# Shaping a nanobody against phosphoglucosamine mutase

The binder covers a patch of Methanobacteriaceae phosphoglucosamine mutase where helices, a strand and adjoining loops present tryptophan, phenylalanine and methionine among many acidic side chains.

Target: MEIISKEKKPLSILIEELPSYQSQKRKVECPDNRKEEIMEKIAEATCEFEVDTKDGVKIFTEEGWVIIRPSGTEPIFRCFAEAKNEEDAKKMAEWGISLVLEQLKS

Starting nanobody: QVQLQESGGGLVQPGGSLRLSCAASGSILLFPELGWYRQAPGKQRELVAAIESLGSTNYADSVKGRFTISRDNAKNTVYLQMNSLKPEDTAVYYCTASSFPRGRTYWGQGTQVTVSS

A model of the two together, with the target as the first chain:
């Protein structure tokens, strides 16, 4: 469910061409005992970006952002991306999940 | 920032093969798209091949079936296998890495490929 249905909608009415944000989600299987190691390696590999590691690794770009985090309840990693257009959101989500897939090879 | 260094260009006869390599100074995993462009004398630079993070590839129509882009993440290297080369493939070939934000593209110095008798 989008938070868009809240109070910020009046602002969107005043902005004549507010772009619709697009989201993309990906997931990949990951053994629970690998999750902490993989998160640490992704944080190290992405240190050149503007990141927030409070809840997974959230990487900020000019197009939007992508977050990579392990599931607390399932043996998976999740990757969620949001951007102003679908192509950027898709590329960011695929890039984010590729970082997990690369670590799983080892 | 990343520095890209191409190698493997040279002179080859029509029908021959070359394998171009592009060594990156850092992790190629940080780039959602890696690619090869080429520029022949007097012509505009054109996309030859691109490879995205999950391995999806895109090729110019003129090279489909003859060229293959690939990557070795452990070696931070991008490759272009060029088979069945034609004189029309003569150009300087440039390795590229595209980062966020979109449109930020890093370029190598280029490597000359010449296909002639």
């Amino acid at each position: 469910m989008e938070i868009i249905s809240k109070e910020k909608k009046p602002l969107s009415i005043l902005i004549e061409e507010l772009p619709s944000y697009q989201s993309q989600k990906r997931k990949v299987e990951c053994p629970d005992n690998r999750k902490e190691e993989i998160m640490e390696k992704i944080a190290e590999a992405t240190c050149e970006f503007e990141v927030d590691t409070k809840d997974g690794v959230k990487i900020f770009t000019e197009e939007g952002w992508v977050i990579i985090r392990p599931s607390g309840t399932e043996p998976i990693f999740r990757c969620f991306a949001e951007a102003k257009n679908e192509e950027d959101a898709k590329k960011m989500a695929e890039w984010g999940i590729s970082l997990v897939l690369e670590q799983l090879k080892s | 920032q990343v520095q890209l260094q191409e190698s493997g260009g040279g002179l080859v006869q029509p029908g021959g093969s070359l394998r171009l390599s592009c060594a990156a100074s850092g992790s190629i995993l940080l780039f959602p798209e890696l690619g090869w462009y080429r520029q022949a004398p007097g012509k505009q630079r054109e996309l030859v091949a691109a490879i995205e993070s999950l391995g999806s590839t895109n090729y110019a129509d003129s090279v489909k079936g003859r060229f293959t882009i690939s990557r070795d993440n452990a070696k931070n290297t991008v490759y272009l296998q060029m088979n069945s080369l034609k004189p029309e493939d003569t150009a300087v070939y440039y390795c590229t890495a595209s980062s966020f934000p979109r449109g930020r593209t890093y370029w190598g110095q280029g490597t000359q490929v010449t296909v002639s008798s």

Numbering runs sequentially along each chain, not by an antibody scheme. All structures and binding changes here are computed, not measured in a laboratory. Each candidate is built on the template, the best design so far, and compared with it.

## 1. P32R/E52R

With P32R/E52R, would you expect a stronger or weaker binder?

Result: Much weaker, by prediction. In the template, CDR1 Pro32 rests against target Trp95, and CDR2 Glu52 sits near the like-charged target Glu94. Reversing that charge looks attractive, but the double variant cannot be placed reliably, so neither arginine can be singled out.

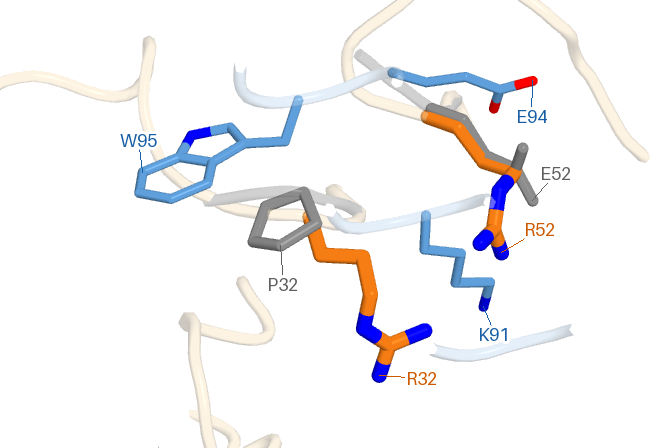
P32R/E52R overlaid on the template pose, with old side chains gray, new ones orange, and target Lys91, Glu94 and Trp95 blue. Here and below, any dashes link polar atoms that lie close in one sampled model; the text follows the consensus of the predictions, so the two can differ.

## 2. L30E/S53D/P101V

Is complex formation favoured or disfavoured by L30E/S53D/P101V?

Result: Strongly disfavoured in the model. Binder Leu30, Ser53 and Pro101 originally touch target Phe49, Trp95 and Glu62, respectively. No convincing arrangement remains, perhaps because two new carboxylates face an acidic surface.

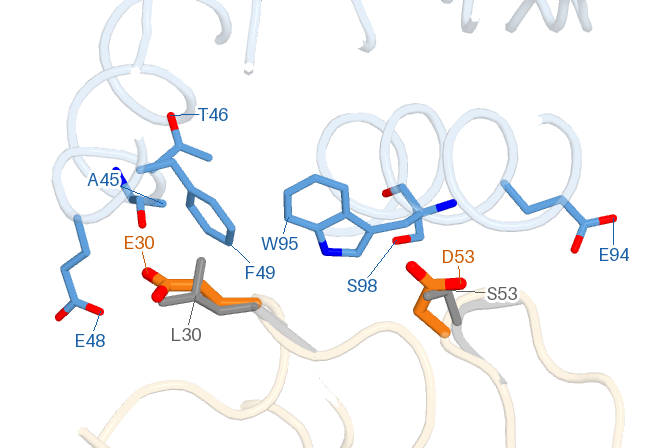
L30E/S53D overlaid on the template pose, near target Glu48, Phe49, Glu94 and Trp95.

## 3. F100Q

Which word fits the F100Q variant's predicted binding: stronger or weaker?

Result: Weaker. Phe100 in CDR3 reaches target Thr61, Glu63, Met92 and Trp95, whereas glutamine keeps only Thr61. A polar amide probably suits the methionine and tryptophan less than a hydrophobic ring does.

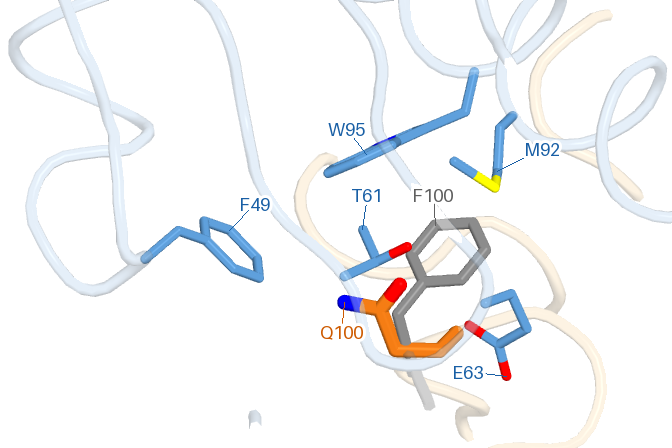
F100Q among target Thr61, Glu63, Met92 and Trp95.

## 4. S53D

How would S53D alone change the interaction?

Result: It is predicted to weaken it greatly. CDR2 Ser53 lies against target Trp95, and with aspartate the binder finds no dependable position. A larger, charged group is plausibly unwelcome beside that ring and target Glu94.

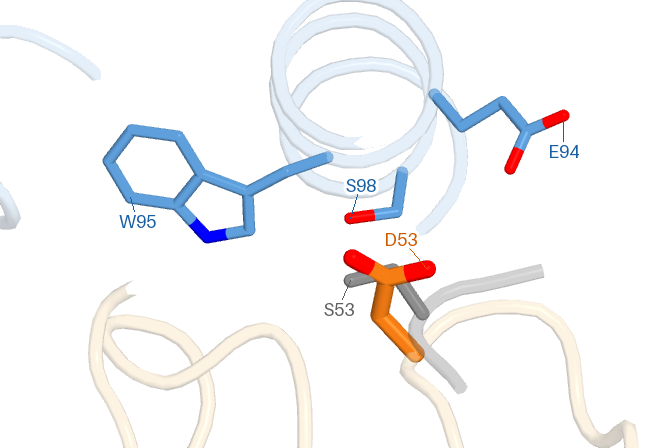
S53D beside target Glu94, Trp95 and Ser98.

## 5. P32G/S53V

Would P32G/S53V give a stronger or weaker binder?

Result: A much weaker one, as modelled. Binder Val53 keeps target Trp95 and adds target Ser98, but binder Gly32 only grazes the tryptophan, and binder Leu54 loses target Ile97. Either a looser CDR1 or a crowded CDR2 could be responsible.

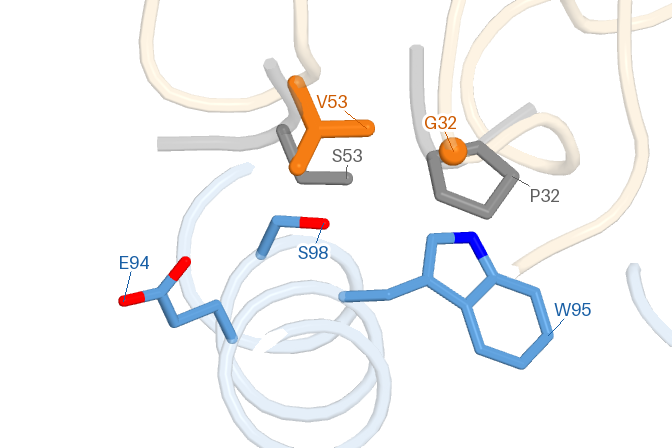
P32G/S53V with target Glu94, Trp95 and Ser98.

## 6. S53L

Does S53L favour or disfavour the complex?

Result: It disfavours the computed complex. Leucine trades target Trp95 for target Ser98 and Leu99. Its neighbour Leu54 moves from target Glu94 and Ile97 to target Leu101. Binder Glu52 escapes the like charge, but the added bulk seems to displace useful CDR2 packing.

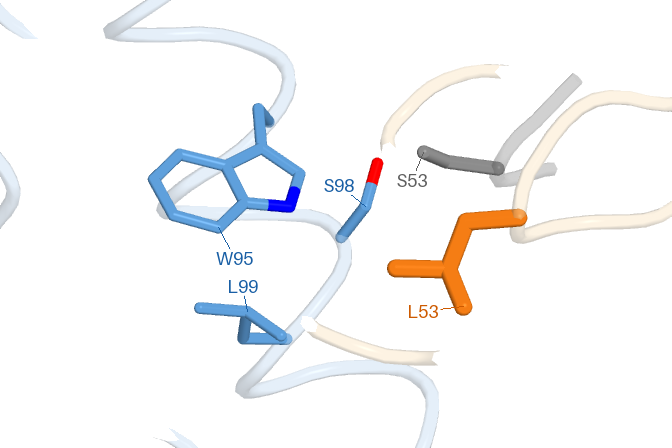
S53L near target Trp95, Ser98 and Leu99, with the old binder overlaid on the new pose.

## 7. L29K/S53Q

Stronger or weaker: which describes L29K/S53Q?

Result: Far weaker in prediction. CDR1 Leu29 ordinarily leans on target Glu102 and hydrogen-bonds through its backbone to target Trp95. Both substitutions alter partners of that tryptophan, which may explain why no trustworthy complex emerges.

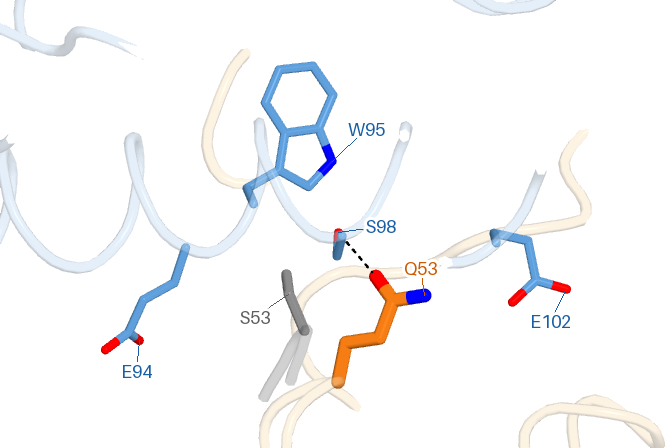
S53Q with target Glu94, Trp95, Ser98 and Glu102.

## 8. L54I/F100T/P101L

What would L54I/F100T/P101L do to the interaction?

Result: It is expected to weaken it sharply. Binder Leu54 covers target Glu94, Ile97 and Ser98, while binder Phe100 and Pro101 supply CDR3 packing. The variant's placement is uncertain, with altered branching and the missing ring among the possible causes.

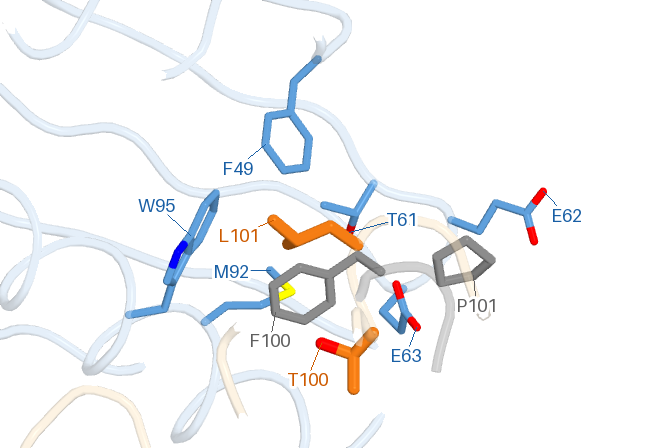
F100T/P101L overlaid on the template pose, near target Thr61, Glu62, Met92 and Trp95.

## 9. L30D/S53R/F100E

If L30D/S53R/F100E were made, would you call the binder stronger or weaker?

Result: Much weaker, the model suggests. Acids replace the hydrophobic side chains that meet target Phe49 and Met92, and a long arginine replaces the serine beside target Trp95. Each could contribute, and no reliable pose separates their effects.

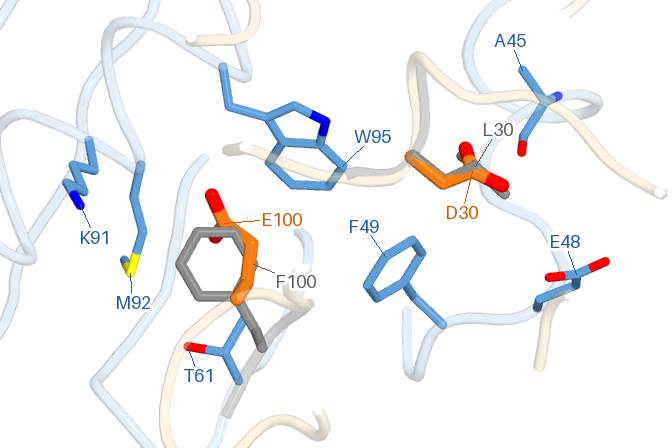
L30D/F100E overlaid on the template pose, near target Glu48, Phe49, Met92 and Trp95.

## 10. P32D/S53I/P101L

Is association favoured or disfavoured by P32D/S53I/P101L?

Result: Disfavoured, by prediction. The binder shifts, with its Ile53 touching target Trp95 and Ser98 and its Leu101 reaching target Phe49 and Trp95. Binder Arg102 switches its salt bridge from target Asp88 to Glu48. The new contacts apparently fail to compensate as binder position 32 loses the tryptophan and Leu54 leaves target Ile97.

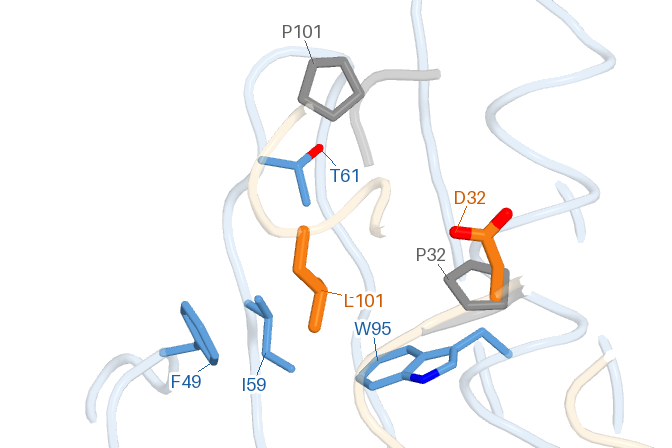
P32D/P101L near target Phe49, Ile59, Thr61 and Trp95, with the old binder overlaid on the new pose.

## 11. L29S/S56G/N58D

Which word would you pick for L29S/S56G/N58D: stronger or weaker?

Result: Weaker, by a wide computed margin. The binder has no settled position. Its CDR2 residues Ser56 and Asn58 lack steady contacts in the template, so suspicion falls on removing leucine from beside target Glu102, though loop shape and added charge may also matter.

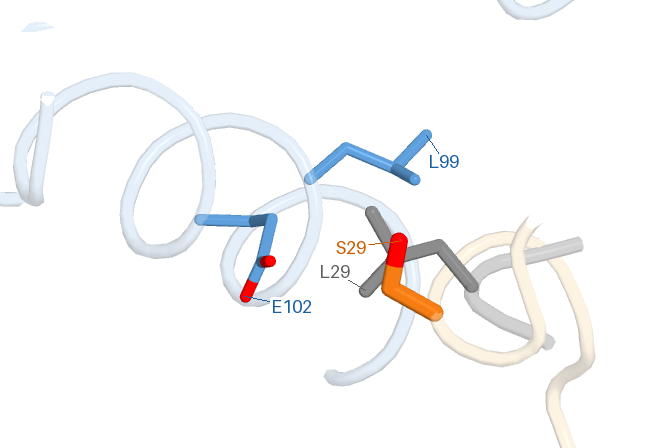
L29S beside target Leu99 and Glu102.

## 12. E33R/P101V

How would E33R/P101V affect the interaction?

Result: It is predicted to strengthen it, and this candidate becomes the template. Binder position 101 leaves target Glu62 for Phe49 and Trp95, plausibly better company for valine. Binder Phe100 gains a backbone hydrogen bond with target Glu62 and contact with target Lys91. The improvement comes despite CDR1 Arg33 sitting near that positive lysine and binder Arg102 losing its salt bridge. Neither substitution is tested alone.

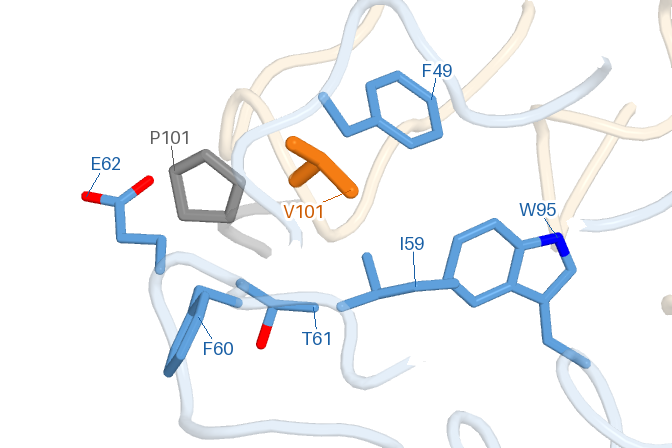
P101V near target Phe49, Glu62 and Trp95, with the old binder overlaid on the new pose.

## 13. S98D/F100I/G103R

Would S98D/F100I/G103R, all in CDR3, make a stronger or weaker binder?

Result: Stronger, as modelled, and all three join the template. Where glycine hardly reaches the target, Arg103 forms salt bridges with target Glu63 and Asp88 and a backbone hydrogen bond to target Glu62. Binder Ile100 keeps target Met92 and Trp95 and adds Phe49, while binder Asp98 makes no lasting contact. Charge pairing is a plausible explanation, but it is not isolated.

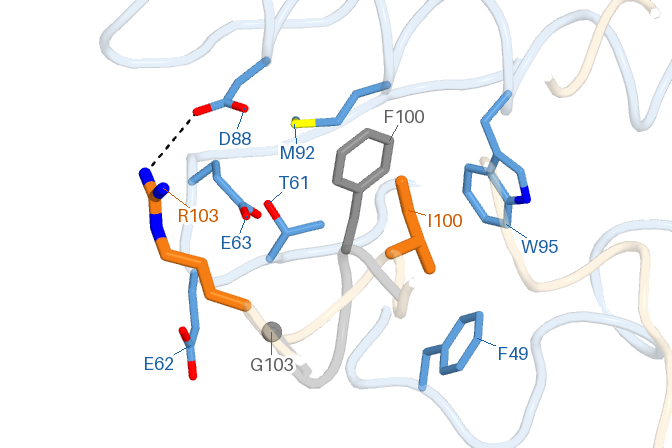
F100I/G103R among target Phe49, Glu63, Asp88, Met92 and Trp95.

## 14. S53T/V101Y

Does S53T/V101Y favour or disfavour complex formation?

Result: It heavily disfavours it in the prediction. Binder Thr53 still touches target Trp95, and binder Tyr101 adds that ring while keeping target Phe49. Binder Arg103 loses its hydrogen bond to target Glu62, but the contacts do not explain so large a drop.

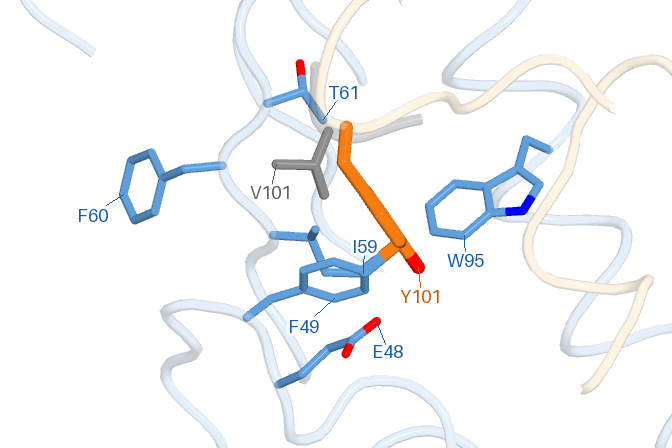
V101Y among target Phe49, Ile59, Thr61 and Trp95.

## 15. L29D/L30D/R103Y

Is stronger or weaker the word for L29D/L30D/R103Y?

Result: Far weaker, by computation. The CDR1 leucines that meet target Glu102 and Phe49 become acids, and tyrosine cannot reproduce arginine's salt bridges. No credible docking remains, probably reflecting poorer packing and charge pairing.

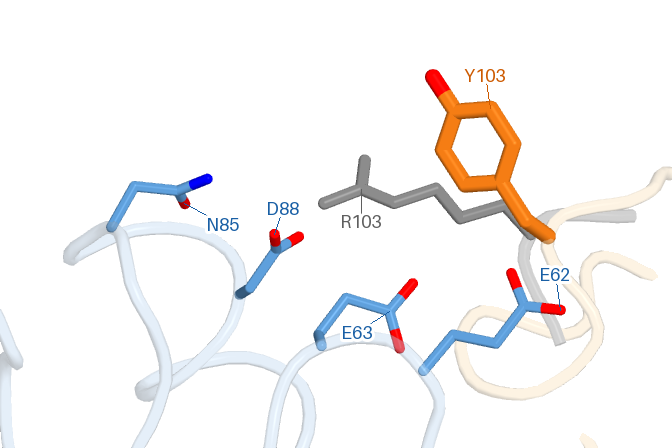
R103Y overlaid on the template pose, near target Glu62, Glu63 and Asp88.

## 16. P32N

How would P32N alter the interaction?

Result: It is expected to strengthen it, and the substitution is kept. Asparagine retains target Trp95 but releases target Lys91. Binder Ile100 exchanges the tryptophan for target Asp88 and Lys91, and binder Val101 gains target Ile59, while Val101 and Arg102 both let go of target Glu62. Replacing proline may let the loops resettle, though these mixed changes give no clear cause.

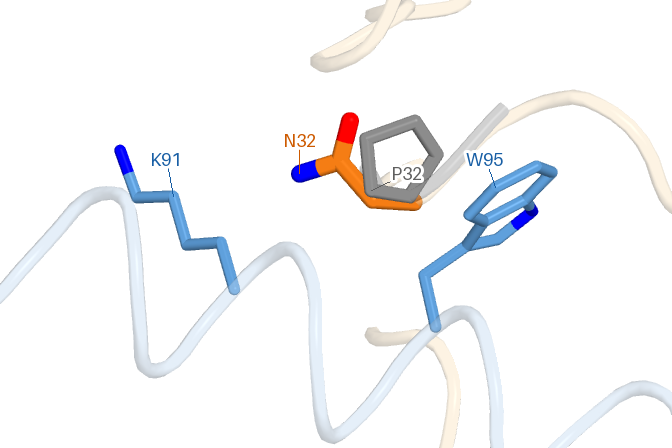
P32N beside target Lys91 and Trp95.

## What this surface asks of a binder

The best design carries P32N/E33R/S98D/F100I/P101V/G103R. Its interface is confidently modelled, and its predicted binding is far better than the starting nanobody's.

Final sequence: QVQLQESGGGLVQPGGSLRLSCAASGSILLFNRLGWYRQAPGKQRELVAAIESLGSTNYADSVKGRFTISRDNAKNTVYLQMNSLKPEDTAVYYCTADSIVRRRTYWGQGTQVTVSS

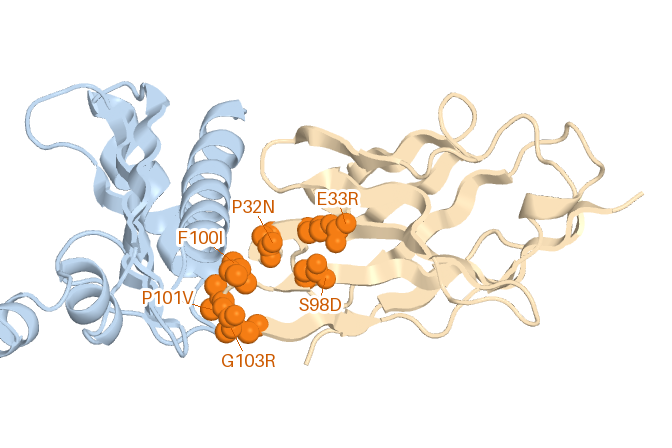
The final complex, with the target pale blue, the binder pale orange and the substituted side chains as orange spheres.

The predictions favour surrounding target Trp95 with the binder's Leu29 backbone, Asn32, a small Ser53 and Val101. The best design also retains leucine at 30 against target Phe49, leucine at 54 along the helix, and framework Asn73 hydrogen-bonded to target Glu102.

In CDR3, they favour hydrophobic side chains followed by positive ones. Ile100 lies against target Met92, and Val101 against target Phe49 and Ile59, while Arg102 and Arg103 pair with target Glu48 and Asp88, respectively.

They disfavour aspartate or leucine at binder position 53 and glutamine at 100, and every other replacement of Ser53 also appears in a losing candidate. Polar or charged replacements for the CDR1 leucines look unfavourable too, though that evidence comes only from combined substitutions.